Interviewer: The target is the small-conductance mechanosensitive channel from Pseudomonadota, possibly just one domain of it.

Target sequence: MVIPNRKIVGEILHNYGPIRQLNIVVEVAYGTDINVTLGLIAEILHASSRVLQNPAPVCGVSRLAESGIAISITPWVNVPDYVAAVNEVNKTILERFSAHGIVIPVPQREVKMLG

Starting minibinder sequence: SPEISIKRQVAILFQYVAVAIAMGKSKEEIKKGFIEMQGDKLKKALKESGYSEEEVFELLKEAAEKYKDQYSNVDLEEVLKIAEEIVKEIKASQ

In silico complex, binder last:
């Protein structure tokens, strides 16, 4: 009872393990209250039924960019939930940021090229 | 108005430095990064407002007092020192 093609088995196990980490990045404008923003994201992740609480979700500032502050959001989900979780978390972030007046900046180079 | 613009850019400077310290960046990384990313905006606001270094330092102290609870995990004296050095460098380049 041994047939694993080690190369194929290794790639499958790496990509299709029981849980998978999301890698969502959202940028917020400079001047945004970061503690409020991180707290809101934590609330969203805690309330999402697809987001696993063990391992604990992680979010934090990952980069100071030209347009704003980049926040990395890397919770874990069961592999079958991956696409639905990405969509739900992204949608909920946009809805909750809008409701709280948190601005996601528009890339400045595209705005200048239009005029 | 120039007064509103300088207050905004000083608040952004304060936030940038506080967040960068929390991320573990060195003073030289913070100064270089801010000047590269936001330096022209602050330089323009300084020129248009006519604010002296002392007036800008008072705005930085106001920002520190306003946001101290938000950034309680960083040394605010270090934030102010680095931010003041950035202001001095930008004004010296004018």
């Amino acid at each position: 009872m041994v047939i694993p093609n080690r190369k194929i088995v290794g790639e499958i196990l790496h990509n299709y393990g029981p849980i998978r980490q999301l890698n969502i990045v959202v940028e917020v404008a400079y001047g945004t209250d970061i503690n409020v923003t991180l707290g809101l994201i934590a609330e969203i992740l805690h309330a999402s039924s697809r987001v696993l609480q063990n391992p604990a979700p992680v979010c934090g500032v990952s980069r100071l960019a030209e347009s704003g502050i980049a926040i990395s959001i890397t919770p874990w989900v069961n592999v079958p939930d991956y696409v639905a979780a990405v969509n739900e978390v992204n949608k909920t972030i946009l809805e909750r940021f809008s409701a709280h007046g948190i601005v996601i900046p528009v890339p400045q180079r595209e705005v200048k090229m239009l005029g | 108005s120039p007064e509103i613009s300088i207050k905004r850019q000083v608040a952004i400077l304060f936030q940038y430095v506080a967040v960068a310290i929390a991320m573990g960046k060195s003073k030289e990384e913070i100064k270089k990064g801010f000047i590269e990313m936001q330096g022209d905006k602050l330089k323009k606001a300084l020129k248009e407002s006519g604010y002296s270094e002392e007036e800008v330092f008072e705005l930085l102290k106001e920002a520190a007092e306003k946001y101290k609870d938000q950034y309680s995990n960083v040394d605010l004296e270090e934030v102010l020192k680095i931010a003041e050095e950035i202001v001095k460098e930008i004004k010296a380049s004018q």

Designer: Every structure and binding outcome here is a computed prediction, with no measurement behind it.

Interviewer: The first step is V19->L, in the binder's first helix. What happens?

Designer: It is predicted to improve binding. Valine touches target V61 and L64, while leucine keeps L64 and trades V61 for I34 and I69. Binder M23 also loses touch with V61. The extra carbon probably lets position 19 reach further into this hydrophobic patch. L19 enters the working design.

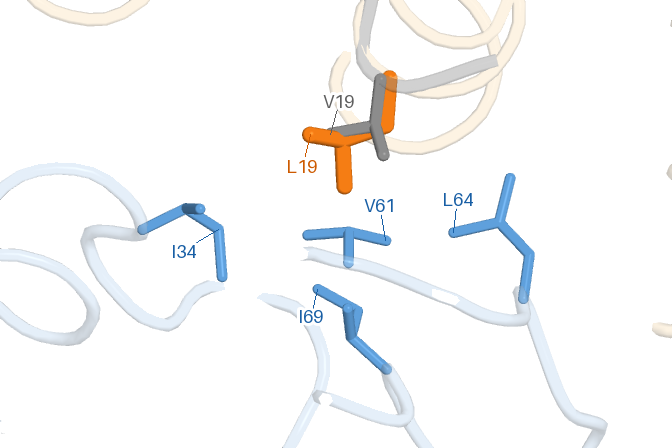
Binder V19->L beside target I34, V61, L64 and I69, with the old side chain gray, the new one orange and target residues blue. The close-ups each come from a single predicted structure, whose polar contacts are dashed; the description keeps to bonds found in a majority of the models.

Interviewer: What about Y16->M in the first helix together with Q70->K in the third?

Designer: The pair is inferior by the score, so the working design stands. Y16 lies against target Y30 and L64, but methionine reaches only Y30. Lysine at 70 forms a salt bridge with target D33 while giving up glutamine's hydrogen bond to the backbone of I34. The salt bridge may not repay those losses, though I cannot separate the two substitutions.

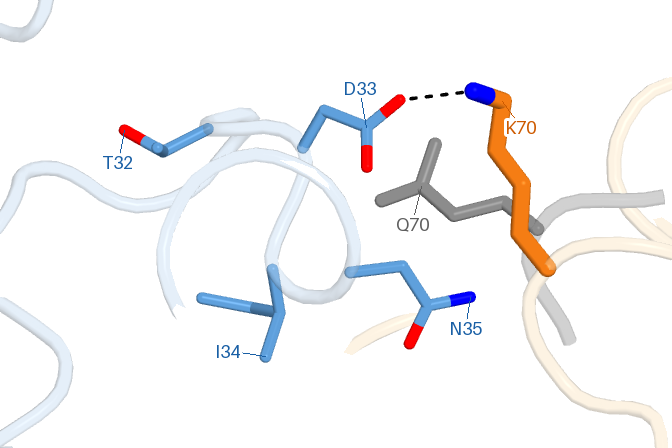
Binder Q70->K with target T32, D33, I34 and N35.

Interviewer: And L19->W with its neighbor A20->Y?

Designer: The predicted effect is strongly negative, and both are dropped. L19 nestles against target I34, L64 and I69, and A20 just grazes L64. With the two aromatic rings, the binder has no reliable placement on the target. Crowding is a plausible cause, but either ring could be responsible.

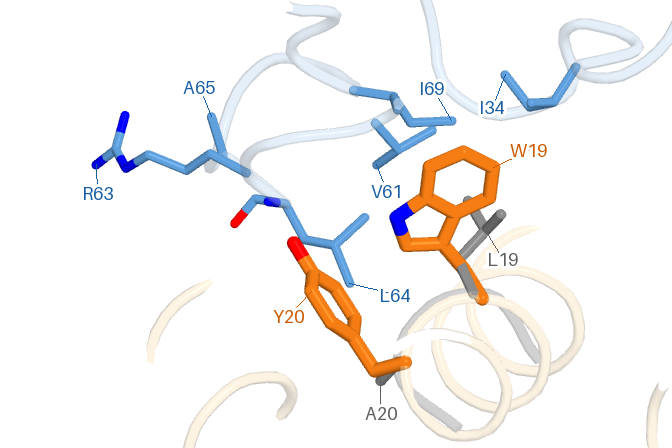
Binder L19->W and A20->Y, overlaid on the working design's pose, with target I34, V61, R63, L64, A65 and I69.

Interviewer: How does M37->L fare, in the second helix?

Designer: This variant is expected to be a stronger binder. Methionine rests against target E66, and leucine keeps that contact while adding A65. Its compact, branched side chain may fit this target loop more snugly than flexible methionine does. The working design now carries L19 and L37.

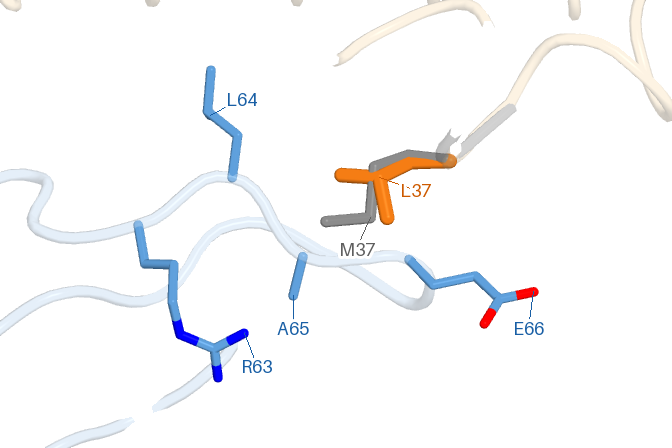
Binder M37->L near target R63, L64, A65 and E66.

Interviewer: What does Y16->N do in the first helix?

Designer: It is predicted to impair binding severely, and Y16 stays. The tyrosine ring spans target Y30 and L64, whereas the asparagine variant yields no trustworthy complex. A short, polar side chain presumably cannot cover those nonpolar surfaces. That reading also fits methionine's loss of L64 earlier.

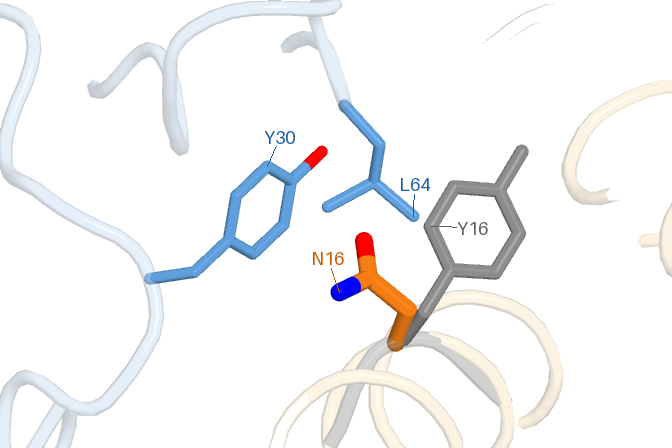
Binder Y16->N, overlaid on the working design's pose, with target Y30 and L64.

Interviewer: Next come Q9->R in the first helix and K44->R in the second.

Designer: Together they are superior by the score, and both join the working design. Neither position makes lasting contact with the target, before or after. Elsewhere, binder Q70 gains a hydrogen bond to target D33. The contacts do not really explain the gain, and neither arginine can be credited alone.

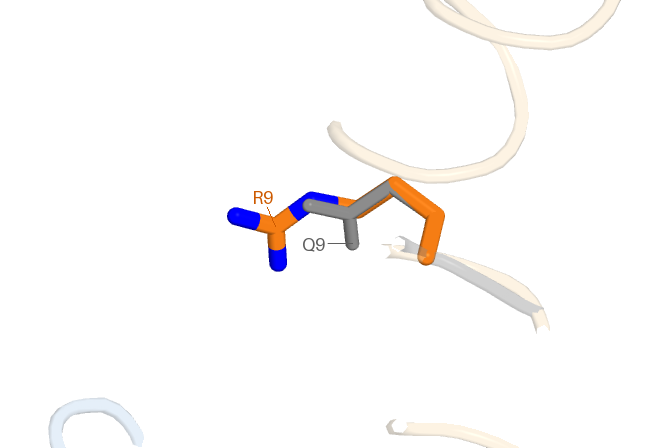
Binder Q9->R, with no target residue close enough to be drawn.

Interviewer: What comes of Q15->E, in the first helix?

Designer: I expect a weaker binder from the prediction, so Q15 remains. Glutamine hydrogen-bonds to the backbone of target G31 and T32. Glutamate keeps the G31 bond and leans against Y30, but loses T32. Binder Y16 also loses target Y30, L19 loses I34, and Q70 loses its bond to D33. An amide can both donate and accept hydrogen bonds, while a carboxylate only accepts, which may explain why glutamine suits this loop.

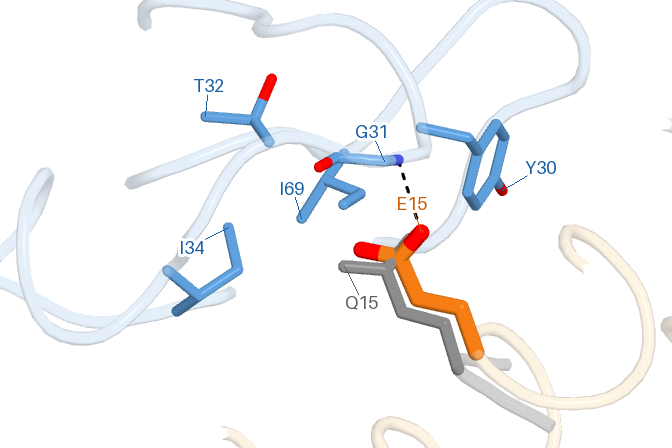
Binder Q15->E with target Y30, G31, T32, I34 and I69.

Interviewer: Suppose R8->Y and I12->Y go in together, a turn apart on the first helix.

Designer: They are predicted to impair binding greatly and are discarded. R8 has no regular partner on the target, while I12 sits against Y30. With both tyrosines, the binding arrangement becomes too uncertain to read contacts from. A ring at 12 might crowd Y30, but the pair does not isolate that.

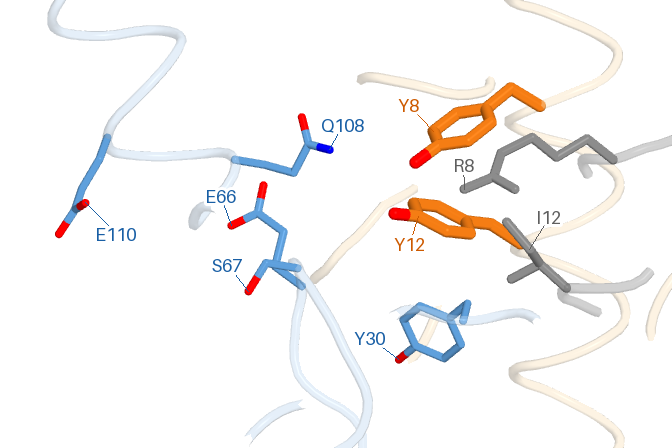
Binder I12->Y and R8->Y with target Y30, E66, S67, Q108 and E110.

Interviewer: And K41->Y, in the second helix?

Designer: The predicted effect is neutral. Lysine only brushes target E66, whereas tyrosine lies against it and forms a hydrogen bond. Added contact does not guarantee a gain, perhaps because here it costs a positive charge near an acidic residue. The working design keeps K41.

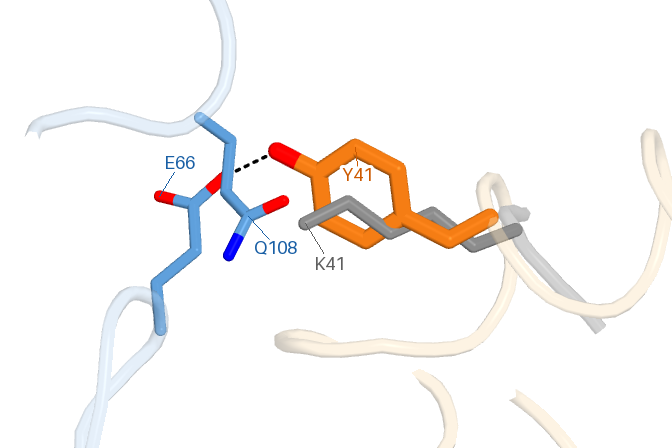
Binder K41->Y with target E66 and Q108.

Interviewer: What about M23->I, further along the first helix?

Designer: That is far inferior by the score, so M23 is retained. In the working design, methionine stretches across target V61, S62 and L64. Isoleucine holds V61 and L64 but misses S62, while binder Q70 picks up a backbone hydrogen bond to target I34 and contact with N35. Isoleucine is shorter and branches close to the backbone, so it may follow this target strand less well than an unbranched chain.

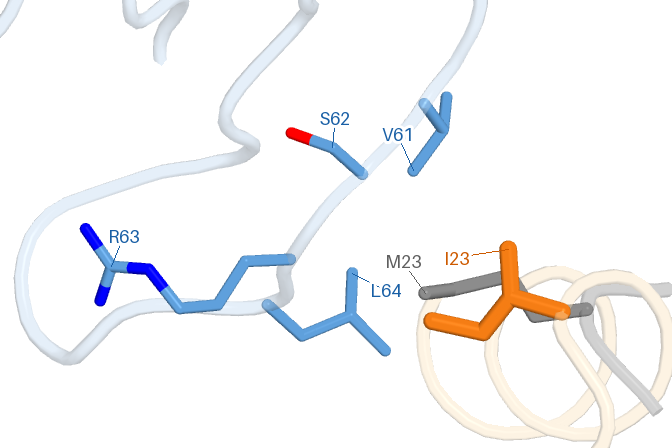
Binder M23->I beside target V61, S62, R63 and L64.

Interviewer: How does A20->W do, in the same helix?

Designer: It is expected to be a much weaker binder, and A20 stays. Alanine makes only glancing contact with target L64, and tryptophan leaves the binder without a dependable docked position. I infer that there is little room here, which agrees with the earlier pair that put tyrosine at 20.

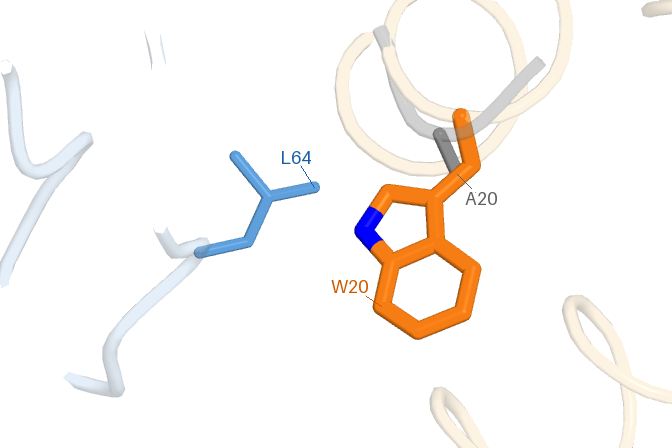
Binder A20->W next to target L64.

Interviewer: Now R8->W in the first helix, with Q38->D in the second.

Designer: The predicted effect is heavily negative, and neither is kept. Tryptophan skims target Y30 and G31, which arginine does not engage. Aspartate loses glutamine's hydrogen bond to the backbone of target E66 and finds no replacement. Binder L37 gains contact with Y30, and Q70 loses its D33 bond. A short, acidic side chain seems ill suited to the E66 loop, though the tryptophan may share the blame.

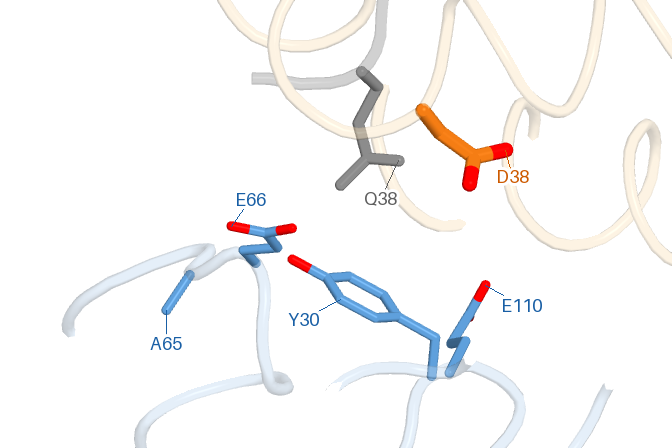
Binder Q38->D with target Y30, A65, E66 and E110.

Interviewer: What follows from M23->F in the first helix plus D69->L in the third?

Designer: Binding is predicted to be badly impaired, leaving the working design as it is. Phenylalanine keeps target V61 and S62 but loses L64. Binder position 69 is marginally in touch with target N35 either way, and Q70 again loses its D33 bond. As with isoleucine, a stiffer side chain at 23 may fit the strand poorly, but D69->L could contribute too.

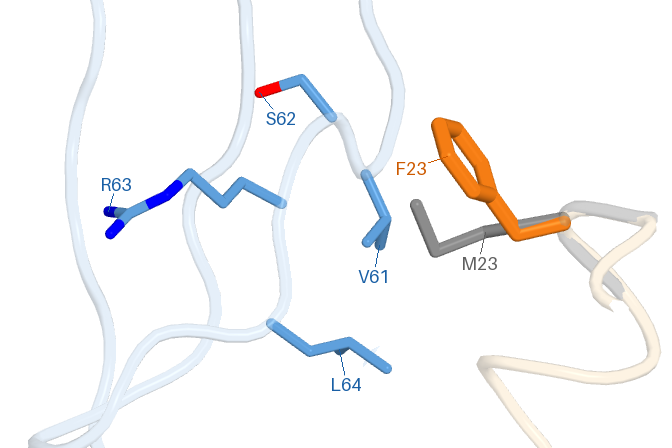
Binder M23->F beside target V61, S62, R63 and L64.

Interviewer: And a charge reversal in the second helix, E28->K?

Designer: The two designs are about level by the score, and E28 stays. Neither side chain engages the target. Binder M23 does lose target S62, which suggests that losing this contact cannot by itself explain the isoleucine result.

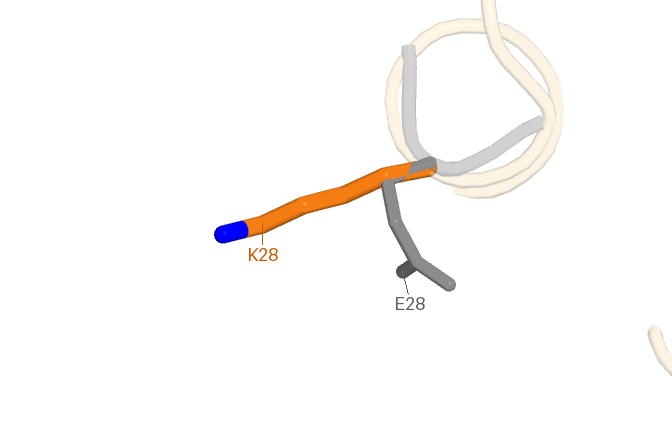
Binder E28->K, with no target residue near enough to show.

Interviewer: What about Q15->L with A20->G, both in the first helix?

Designer: The variant is expected to be a far weaker binder and is set aside. Leucine touches target Y30 but cannot make glutamine's hydrogen bonds to G31 and T32. Glycine, like alanine, only grazes L64. The interface also rearranges: binder L19 trades target I34 for Y30, Y16 loses Y30 and M23 loses S62, while binder K41 and Y67 gain E66 and G31, respectively. The missing amide is a likely cause, in line with Q15->E, but glycine may also loosen the helix.

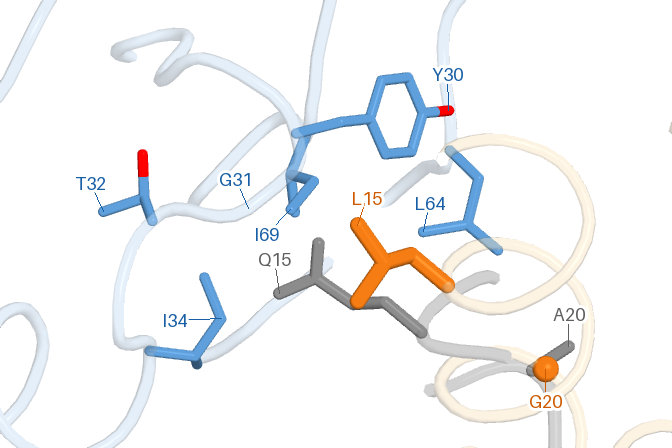
Binder Q15->L and A20->G with target Y30, G31, T32, I34, L64 and I69.

Interviewer: How does S49->T turn out, in the second helix?

Designer: Predicted binding is essentially unchanged, so S49 remains. Both small hydroxyl side chains stay clear of the target. Binder Q70's hydrogen bond to target D33 disappears with no apparent cost, so it is a doubtful explanation for the gain from the arginines.

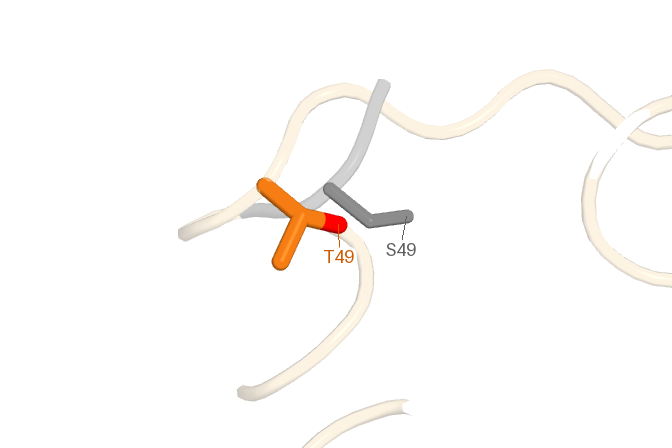
Binder S49->T, with no target residue within drawing range.

Interviewer: And I35->L in the second helix, with Q94->L at the binder's tail?

Designer: The predicted effect is negligible, and neither is adopted. Both positions lack a consistent target partner before and after, so the leucines probably have nothing to add to the interface.

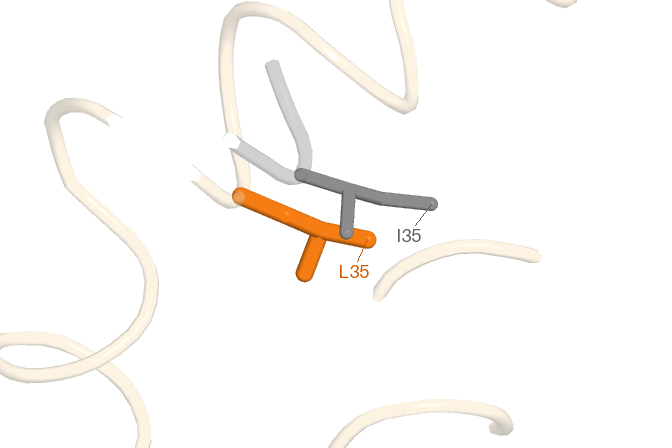
Binder I35->L, with no target residue close enough to appear.

Interviewer: What does D69->K do, in the third helix?

Designer: It scores about the same, and D69 is kept. Aspartate's faint contact with target N35 goes, as does binder Q70's bond to D33, and lysine finds no partner. Charge at this edge of the interface appears to matter little.

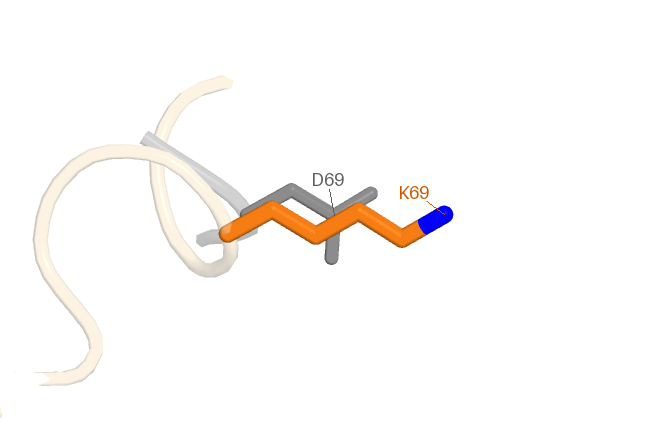
Binder D69->K, with no target residue near enough to be drawn.

Interviewer: Which design is the best overall?

Designer: The working design with V19->L, M37->L, Q9->R and K44->R. It is far superior to the start by the score, and its interface is modelled with confidence.

Final sequence: SPEISIKRRVAILFQYVALAIAMGKSKEEIKKGFIELQGDKLKRALKESGYSEEEVFELLKEAAEKYKDQYSNVDLEEVLKIAEEIVKEIKASQ

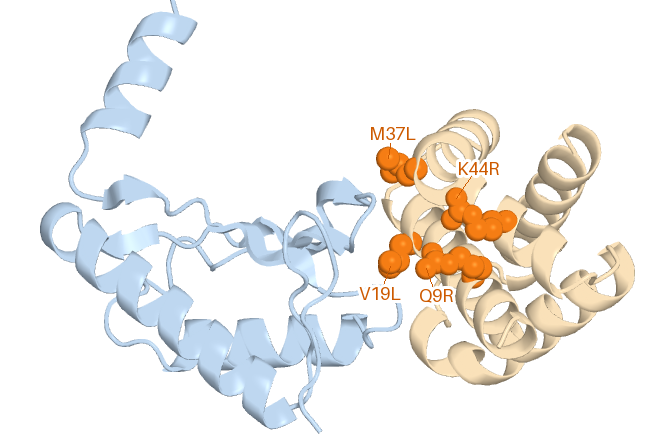
The whole final complex, with the target pale blue, the binder pale orange and side chains that differ from the start as orange spheres.

Interviewer: So what does this target want from a binder?

Designer: The predictions favor a closely fitted hydrophobic face on the first helix. That means leucine at 19 against target I34, L64 and I69, tyrosine at 16 across Y30 and L64, and flexible methionine at 23 along V61, S62 and L64. Binder I12 adds contact with Y30, and alanine suits the apparently tight space at 20. On the second helix, leucine at 37 fits target A65 and E66.

Around that face, the modelled interface relies on glutamines: binder Q15 bonds to the backbone of target G31 and T32, Q38 to the backbone of E66, and Q70 engages D33 and N35. The evidence is firmest for Q15, since Q38, Q70 and I12 change only in pairs. The arginines at 9 and 44 are favored together, for unclear reasons.

The predictions argue against bulk at 20, a short polar residue at 16, isoleucine at 23 and glutamate at 15. Less certainly, they disfavor aromatic rings at 8, 12, 19 and 23 and aspartate at 38. An added hydrogen bond or salt bridge is not enough by itself to predict stronger binding.